Interviewer: How does an antibody grip a polar surface rich in carboxylates, which are costly to strip of water? That is the problem at this site, a helix and neighbouring loops on a bacterial putative pterin-4-alpha-carbinolamine dehydratase.

The target sequence is: MDLLKKKCVPCEGGMPPLNRADAQDYLDEVPSWTLDKDAKRISKEFKFKDFIGAINFVERVADLAEMEGHHPDIHVYYNKVVLELSTHAIGGLSENDFILAAKIDASK

The starting antibody Fv is: VH: QITLKESGPTLVKPTQTLTLTCTFSGFSLSTFAEKISWIRQPPGKALEWLALIGYSGRKRNNPSLKSRLTVTKDTSKNQVVLTMTNMDPVDTATYYCARTLTGQYFDYWGQGTLVTVSS VL: DIQMTQSPSSLSTSVGDRVTITCRASQGISSDLAWYQQKPGKAPKLLIYEASKLESGVASRFSGSGSGTDFTFTISSLQPEDVATYFCQQSYQYPLTFGQGTKLEIK

The predicted pose of the binder on its target:
């Protein structure tokens, strides 16, 4: 998977977000993630045996996000973690969102 | 210069399988952004996008024809192949291959090949 | 699927006239629209992408505008070589879909 070999790069302001067709093409590389209705965000739920497992996962995601300079929204519900990815600077999805999604999947 | 050319049979009987080859030059399917699409046009009618294939082998088929279409590639030959099963007279059309870039527009087209389906 | 409806279906006008063709999408497609010219017996030729961006090598008399659902293609001064059928195509989502075309003739 070529996404795992890529590194997130800062998005320039004024760059257009990926359109739905582009986002769908990227989503094929991370098929377990869900694209929202407006093609502005992707999300995935991760389930764990217990709370500590969920928190350990959140810590691994945080380390990865800091290394890449690109950060998900993280929602913790006891033994479940929902991650949401978007690129705020452009108001939608960029390649960075899919790079990070792929790396998160590989880290679990 | 960038060129694409469609080749294959021009006459097919109903129920037979159509196989068309797109041979291209001046570029390769070497980046995520580059794709080849198949598009058809029945005589006097609108264009219909059929399928695409990208450098990683990623494929998209038009859902209306999904079970009938297979698209494959041979990157060593700069070729993309469309296979369409169970041909019917309504499938009579000119078939084009076209380069498809990020943003999903078609900047270079082959000349097209007319495929007639009749008994 | 996103339906693309063009208007008019045909148009006959004089050399030098301004030509306007419209395209309406059945749902919002942002600016993800292209315009193609097709002469009889030939493959389509890309004229405009991203609603308003002129493809390299295309004459400046061709232009496009619009966003969302309503798009316009304009030839500022019709030339004899512009006799063709013109198509819009949405690139926003799969399946990629085309308008039915507008046949342009000279009177």
């Amino acid at each position: 998977m070529d996404l795992l070999k890529k590194k997130c790069v800062p998005c320039e302001g004024g760059m257009p977000p990926l359109n739905r067709a582009d986002a769908q093409d990227y989503l094929d590389e991370v098929p377990s993630w869900t694209l929202d209705k407006d093609a502005k965000r992707i999300s995935k739920e991760f389930k764990f045996k217990d709370f500590i497992g969920a928190i350990n996962f959140v810590e691994r995601v945080a380390d990865l996000a800091e290394m890449e300079g690109h950060h998900p929204d993280i929602h913790v519900y006891y033994n479940k973690v929902v991650l949401e990815l978007s690129t705020h600077a452009i108001g939608g999805l960029s390649e960075n969102d899919f790079i990070l999604a792929a790396k998160i999947d590989a880290s679990k | 210069q960038i060129t694409l050319k469609e080749s294959g049979p021009t006459l097919v009987k109903p129920t037979q399988t159509l196989t068309l080859t797109c041979t291209f030059s001046g570029f390769s399917l070497s980046t995520f952004a580059e794709k080849i699409s198949w598009i058809r046009q029945p005589p006097g009618k609108a264009l219909e996008w059929l399928a695409l294939i990208g450098y990683s082998g990623r494929k998209r088929n038009n859902p209306s024809l999904k079970s009938r279409l297979t698209v494959t590639k041979d990157t060593s030959k700069n070729q993309v192949v469309l296979t369409m099963t169970n041909m019917d007279p309504v499938d009579t059309a000119t078939y084009y291959c076209a380069r498809t870039l990020t943003g999903q527009y078609f900047d270079y087209w082959g000349q097209g090949t007319l495929v007639t389906v009749s008994s | 699927d996103i339906q693309m409806t063009q208007s008019p279906s045909s148009l006959s006008t004089s050399v030098g006239d301004r030509v306007t063709i419209t395209c309406r999408a059945s749902q919002g497609i942002s600016s993800d629209l292209a315009w193609y010219q097709q002469k009889p017996g030939k493959a389509p030729k890309l004229l405009i992408y991203e609603a308003s961006k002129l493809e390299s090598g295309v004459a400046s008399r061709f232009s496009g505008s619009g966003s969302g659902t309503d798009f316009t293609f304009t030839i500022s001064s019709l030339q004899p070589e512009d006799v063709a059928t013109y198509f819009c195509q949405q690139s926003y989502q799969y399946p990629l879909t085309f308008g039915q075309g507008t046949k342009l003739e000279i009177k």

Designer: Every structure and binding effect here is computed, not measured. HC and LC mark the binder's heavy and light chains, each numbered sequentially; residues without either label belong to the target.

Interviewer: What comes of HC T102L with LC S30Y, Q93D and L96F?

Designer: This variant outperforms the start in silico and becomes the working design. The starting antibody has no reliable placement on the target. Now HC Leu102 in CDR-H3 rests against Asp22, and LC Tyr30 in CDR-L1 against Lys40. In CDR-L3, LC Asp93 forms a salt bridge with Arg20, and LC Phe96 covers Ala21. No substitution can be credited alone.

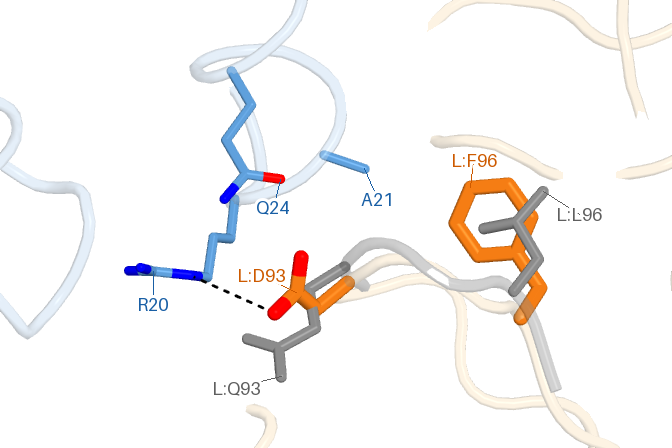
LC Q93D and L96F beside Arg20, Ala21 and Gln24, with old side chains gray, new ones orange and target residues blue. The close-ups each come from a single predicted structure, whose polar contacts are dashed; the text counts only contacts that most of the models share.

Interviewer: And LC S91T, in CDR-L3?

Designer: It is expected to help, and is kept. Both residues hydrogen-bond to Asn19 through their backbone, while the LC Asp93 salt bridge and HC Arg58's packing against Asp28 disappear. The contacts don't explain the gain, though threonine's branching may steady the loop.

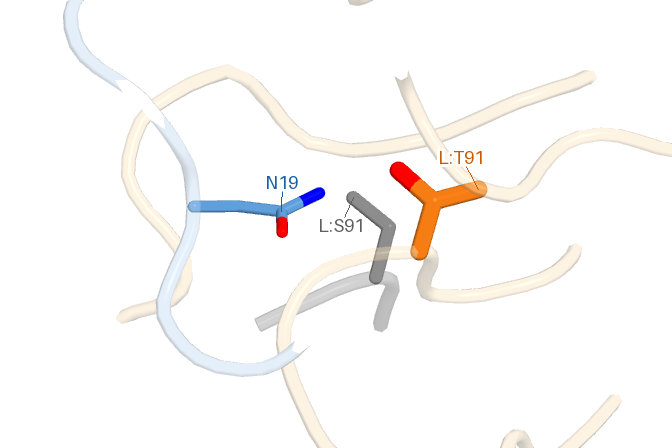
LC S91T beside Asn19.

Interviewer: What about HC F32R with LC D32Y?

Designer: The pair scores level with the working design and is not adopted. In CDR-H1, HC Phe32 lies against Asp25, Tyr26 and Glu29. Arginine keeps Tyr26 and forms salt bridges with Glu29 and Glu95, but approaches the positive Lys6. LC Tyr32 contacts Asn19 more fully than aspartate and hydrogen-bonds to Pro17's backbone. Gains and costs may cancel.

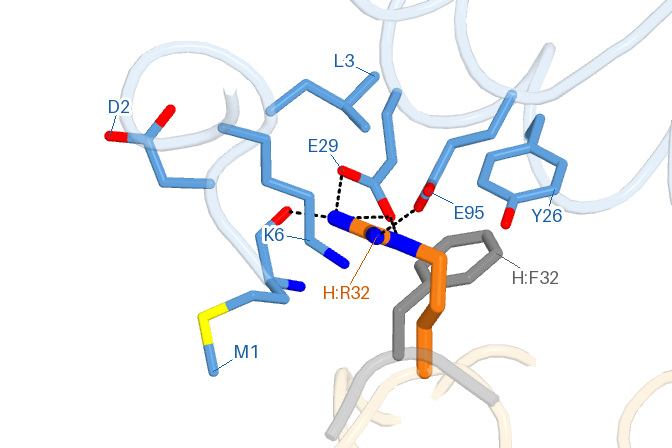
HC F32R among Lys6, Tyr26, Glu29 and Glu95.

Interviewer: How about HC F32Y and Q104Y with LC D32T and K53I?

Designer: That variant scores far below the working design and cannot be placed reliably. It alters HC Phe32's helix contact and replaces HC Gln104, which hydrogen-bonds to Asp22 and Asp25. The original LC residues only graze Asn19 and Pro16. Crowding by the tyrosines is possible, but no cause is isolated.

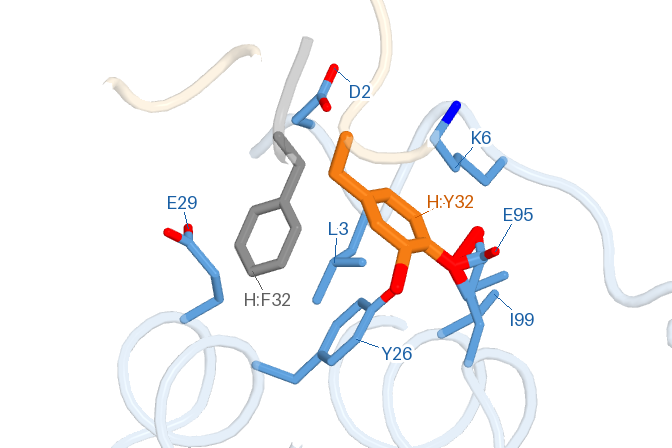
HC F32Y near Lys6, Tyr26 and Glu29.

Interviewer: And HC G103H with LC Y92I, D93L and Y94L?

Designer: By the model, it is far less likely to bind, and no dependable complex emerges. In the working design, HC Gly103's backbone bonds to Asp22, LC Tyr92 and LC Asp93 lie against Arg20, and LC Tyr94 meets Ala21 and Asp25. Changing all these may disturb too much of the interface.

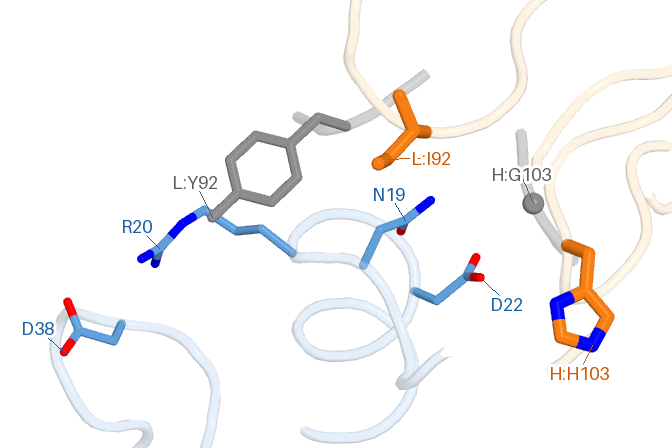
LC Y92I and HC G103H with Asn19, Arg20, Asp22 and Asp38.

Interviewer: What does LC D93V do?

Designer: It is expected to hurt, so aspartate stays. Both side chains touch Arg20, so the contacts show no clear loss. A carboxylate probably suits that positive neighbour better than a hydrocarbon, even without a steady salt bridge.

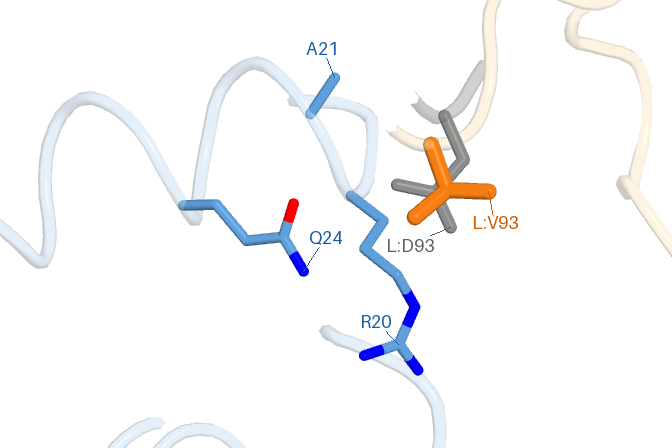
LC D93V beside Arg20, Ala21 and Gln24.

Interviewer: And HC R60T and L102F with LC D32I and Y94R?

Designer: The combination underperforms badly in silico, leaving the binding geometry uncertain. It removes HC Arg60, which forms salt bridges from CDR-H2 to Asp25 and Asp28, and replaces LC Tyr94, another partner of Asp25. The residues facing Asp22 and Asn19 change too, so blame cannot be assigned.

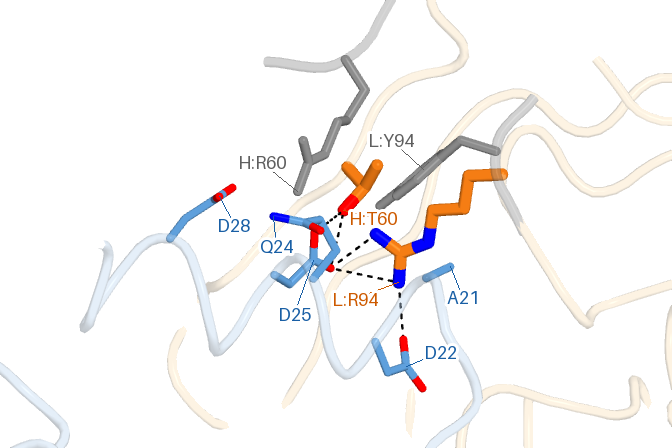
LC Y94R and HC R60T near Ala21, Asp25 and Asp28.

Interviewer: What about HC Q104G, in CDR-H3?

Designer: It scores far above the working design and replaces it. Glutamine contacts Ala21 and hydrogen-bonds to Asp22 and Asp25, whereas glycine only brushes Asn19 and Asp22. HC Lys35 also loses its salt bridge to Asp25 and HC Phe32 its contact with Glu29, while LC Asp93 gains a hydrogen bond to Gln24. Removing the side chain may relieve crowding or free the loop, outweighing the lost bonds.

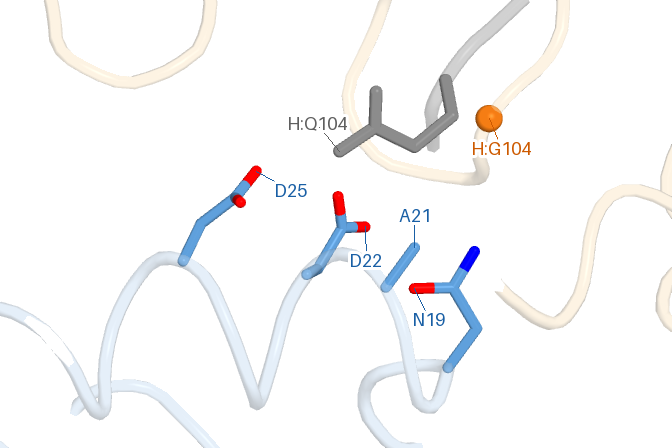
HC Q104G with Asn19, Ala21, Asp22 and Asp25.

Interviewer: How does LC Y94R fare alone?

Designer: It underperforms in silico and is dropped. Tyrosine lies across Ala21 and Asp25 and hydrogen-bonds to the latter. Arginine bonds to Ala21's backbone and forms a salt bridge with Asp25, as HC Lys35 again does. However, HC Arg58 loses its contacts with Asp25, and HC Arg60 its bond to Gln24's backbone. Another cation may displace those already serving this patch.

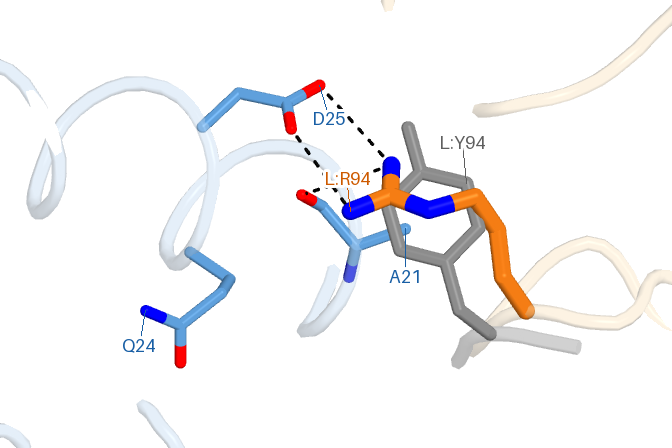
LC Y94R beside Ala21, Gln24 and Asp25.

Interviewer: And LC T91S with Y94L?

Designer: These are expected to hurt greatly, and the antibody has no convincing placement. Serine undoes the earlier favorable substitution beside Asn19, while leucine cannot supply tyrosine's hydrogen bond to Asp25. Both may contribute.

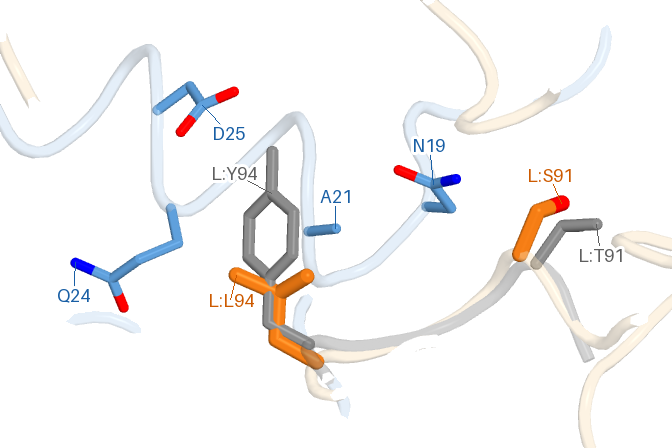
LC Y94L and T91S with Asn19, Ala21 and Asp25.

Interviewer: What comes of HC Y55R with LC Y30E, Y94H and F96I?

Designer: The variant scores far below the working design. HC Arg55 meets Asp2 more closely, LC Glu30 trades packing for a salt bridge with Lys40, and LC His94 keeps a hydrogen bond to Asp25. But LC Ile96 loses phenylalanine's contact with Ala21, and LC Tyr92 no longer rests on Asn19. The new charges perhaps cannot repay that lost fit.

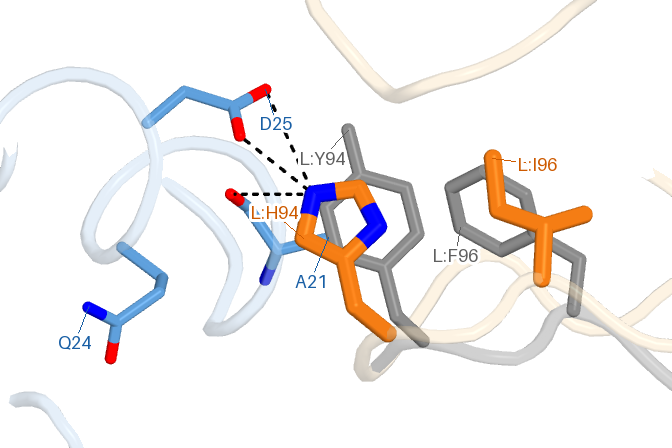
LC Y94H and F96I beside Ala21, Gln24 and Asp25.

Interviewer: And HC Y55A with LC D32N?

Designer: By the model, this variant is more likely to bind, and both substitutions carry forward. HC Tyr55 in CDR-H2 only skims Asp2, and alanine makes no lasting contact. LC Asn32 grazes Asn19 as aspartate does. The contacts leave the gain unexplained; shedding bulk, or a negative charge near an acidic surface, could account for it.

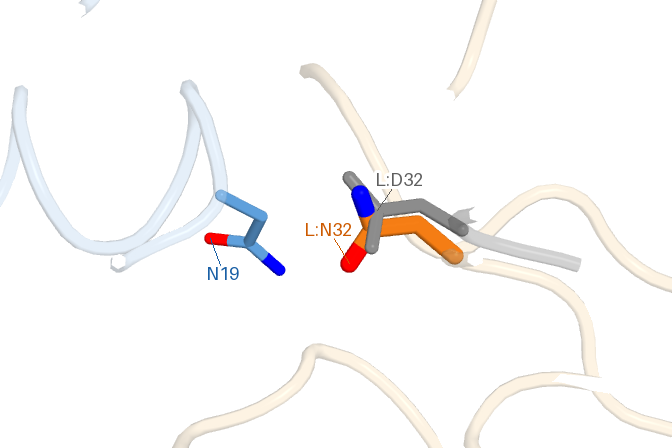
LC D32N beside Asn19.

Interviewer: What does HC R60L do?

Designer: It scores below the working design, so arginine remains. The salt bridges to Asp25 and Asp28 and the bond to Gln24's backbone vanish, and leucine finds no stable partner. This suggests the position needs reach and positive charge.

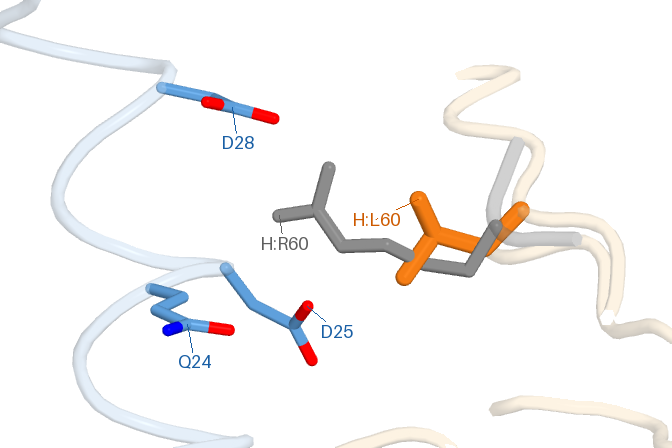
HC R60L near Gln24, Asp25 and Asp28.

Interviewer: How about LC Y92M?

Designer: Binding is less likely, by the model. Methionine preserves the packing against Asn19 and Arg20 and the backbone-to-backbone bonds with Arg20 and Ala21. It loses tyrosine's hydrogen bond to Asp38's backbone, and the bond from LC Asp93 to Gln24 goes too. Either loss could matter.

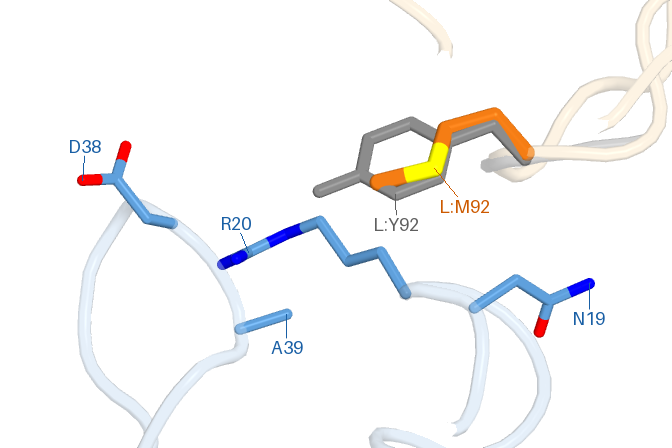
LC Y92M with Asn19, Arg20, Asp38 and Ala39.

Interviewer: And LC Y92W?

Designer: It scores about the same, so tyrosine stays. Tryptophan also lacks the bond to Asp38, but keeps the other contacts and leans against Asp38 and Ala39. An aromatic ring reaching that loop may matter more than the particular bond.

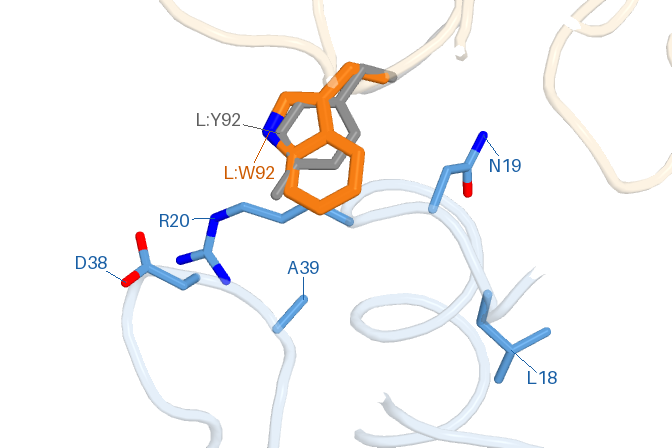
LC Y92W with Asn19, Arg20, Asp38 and Ala39.

Interviewer: What about HC F32R and G104K with LC Y30N and D93F?

Designer: In silico, it underperforms by a wide margin. HC Arg32 gains a salt bridge to Glu29, and HC Lys104 pairs with Asp22 and Asp25, filling the space glycine leaves. Meanwhile LC Asn30 loses Lys40, LC Phe93 gives up the polar bonds to Arg20 and Gln24, and LC Tyr92 loses Asn19 and Asp38. The added salt bridges apparently cannot compensate.

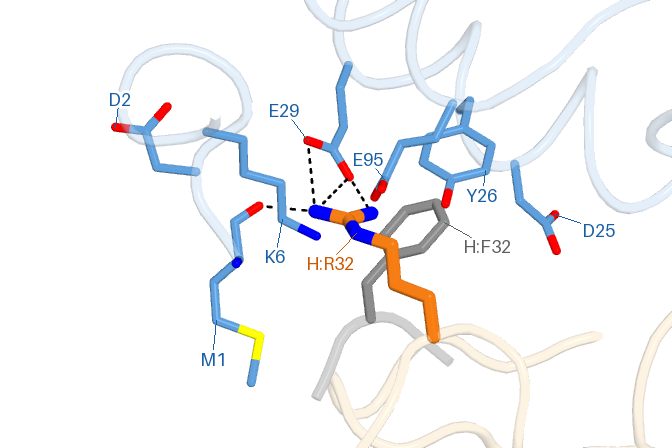
HC F32R near Met1, Asp25, Tyr26 and Glu29.

Interviewer: Which design comes out best overall?

Designer: The one carrying HC Y55A, T102L and Q104G with LC S30Y, D32N, S91T, Q93D and L96F. It scores far above the start, with a confidently predicted interface.

Its sequence is: VH: QITLKESGPTLVKPTQTLTLTCTFSGFSLSTFAEKISWIRQPPGKALEWLALIGASGRKRNNPSLKSRLTVTKDTSKNQVVLTMTNMDPVDTATYYCARTLLGGYFDYWGQGTLVTVSS VL: DIQMTQSPSSLSTSVGDRVTITCRASQGIYSNLAWYQQKPGKAPKLLIYEASKLESGVASRFSGSGSGTDFTFTISSLQPEDVATYFCQQTYDYPFTFGQGTKLEIK

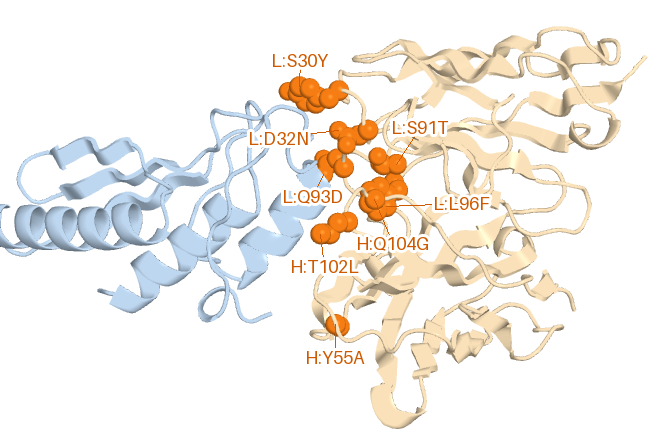
The whole final complex, target pale blue and binder pale orange, with side chains that differ from the start as orange spheres.

Interviewer: What does this target want from a binder?

Designer: The predictions favor cations facing the acidic helix: HC Lys35, Arg58 and Arg60 together engage the target's Asp22, Asp25 and Asp28. HC Phe32, HC Leu102 and LC Tyr30 add aromatic or aliphatic packing. In CDR-H3, glycine is favored at HC 104, next to HC Gly103, whose backbone bonds to Asn19 and Asp22.

CDR-L3 holds the start of the helix. There the predictions favor threonine at LC 91, a large aromatic at LC 92, aspartate at LC 93 beside Arg20, and LC Tyr94 and LC Phe96 over Ala21. They disfavor aliphatic replacements for HC Arg60 or LC Asp93, and arginine at LC 94. Extra salt bridges are not expected to help when they cost the surrounding fit.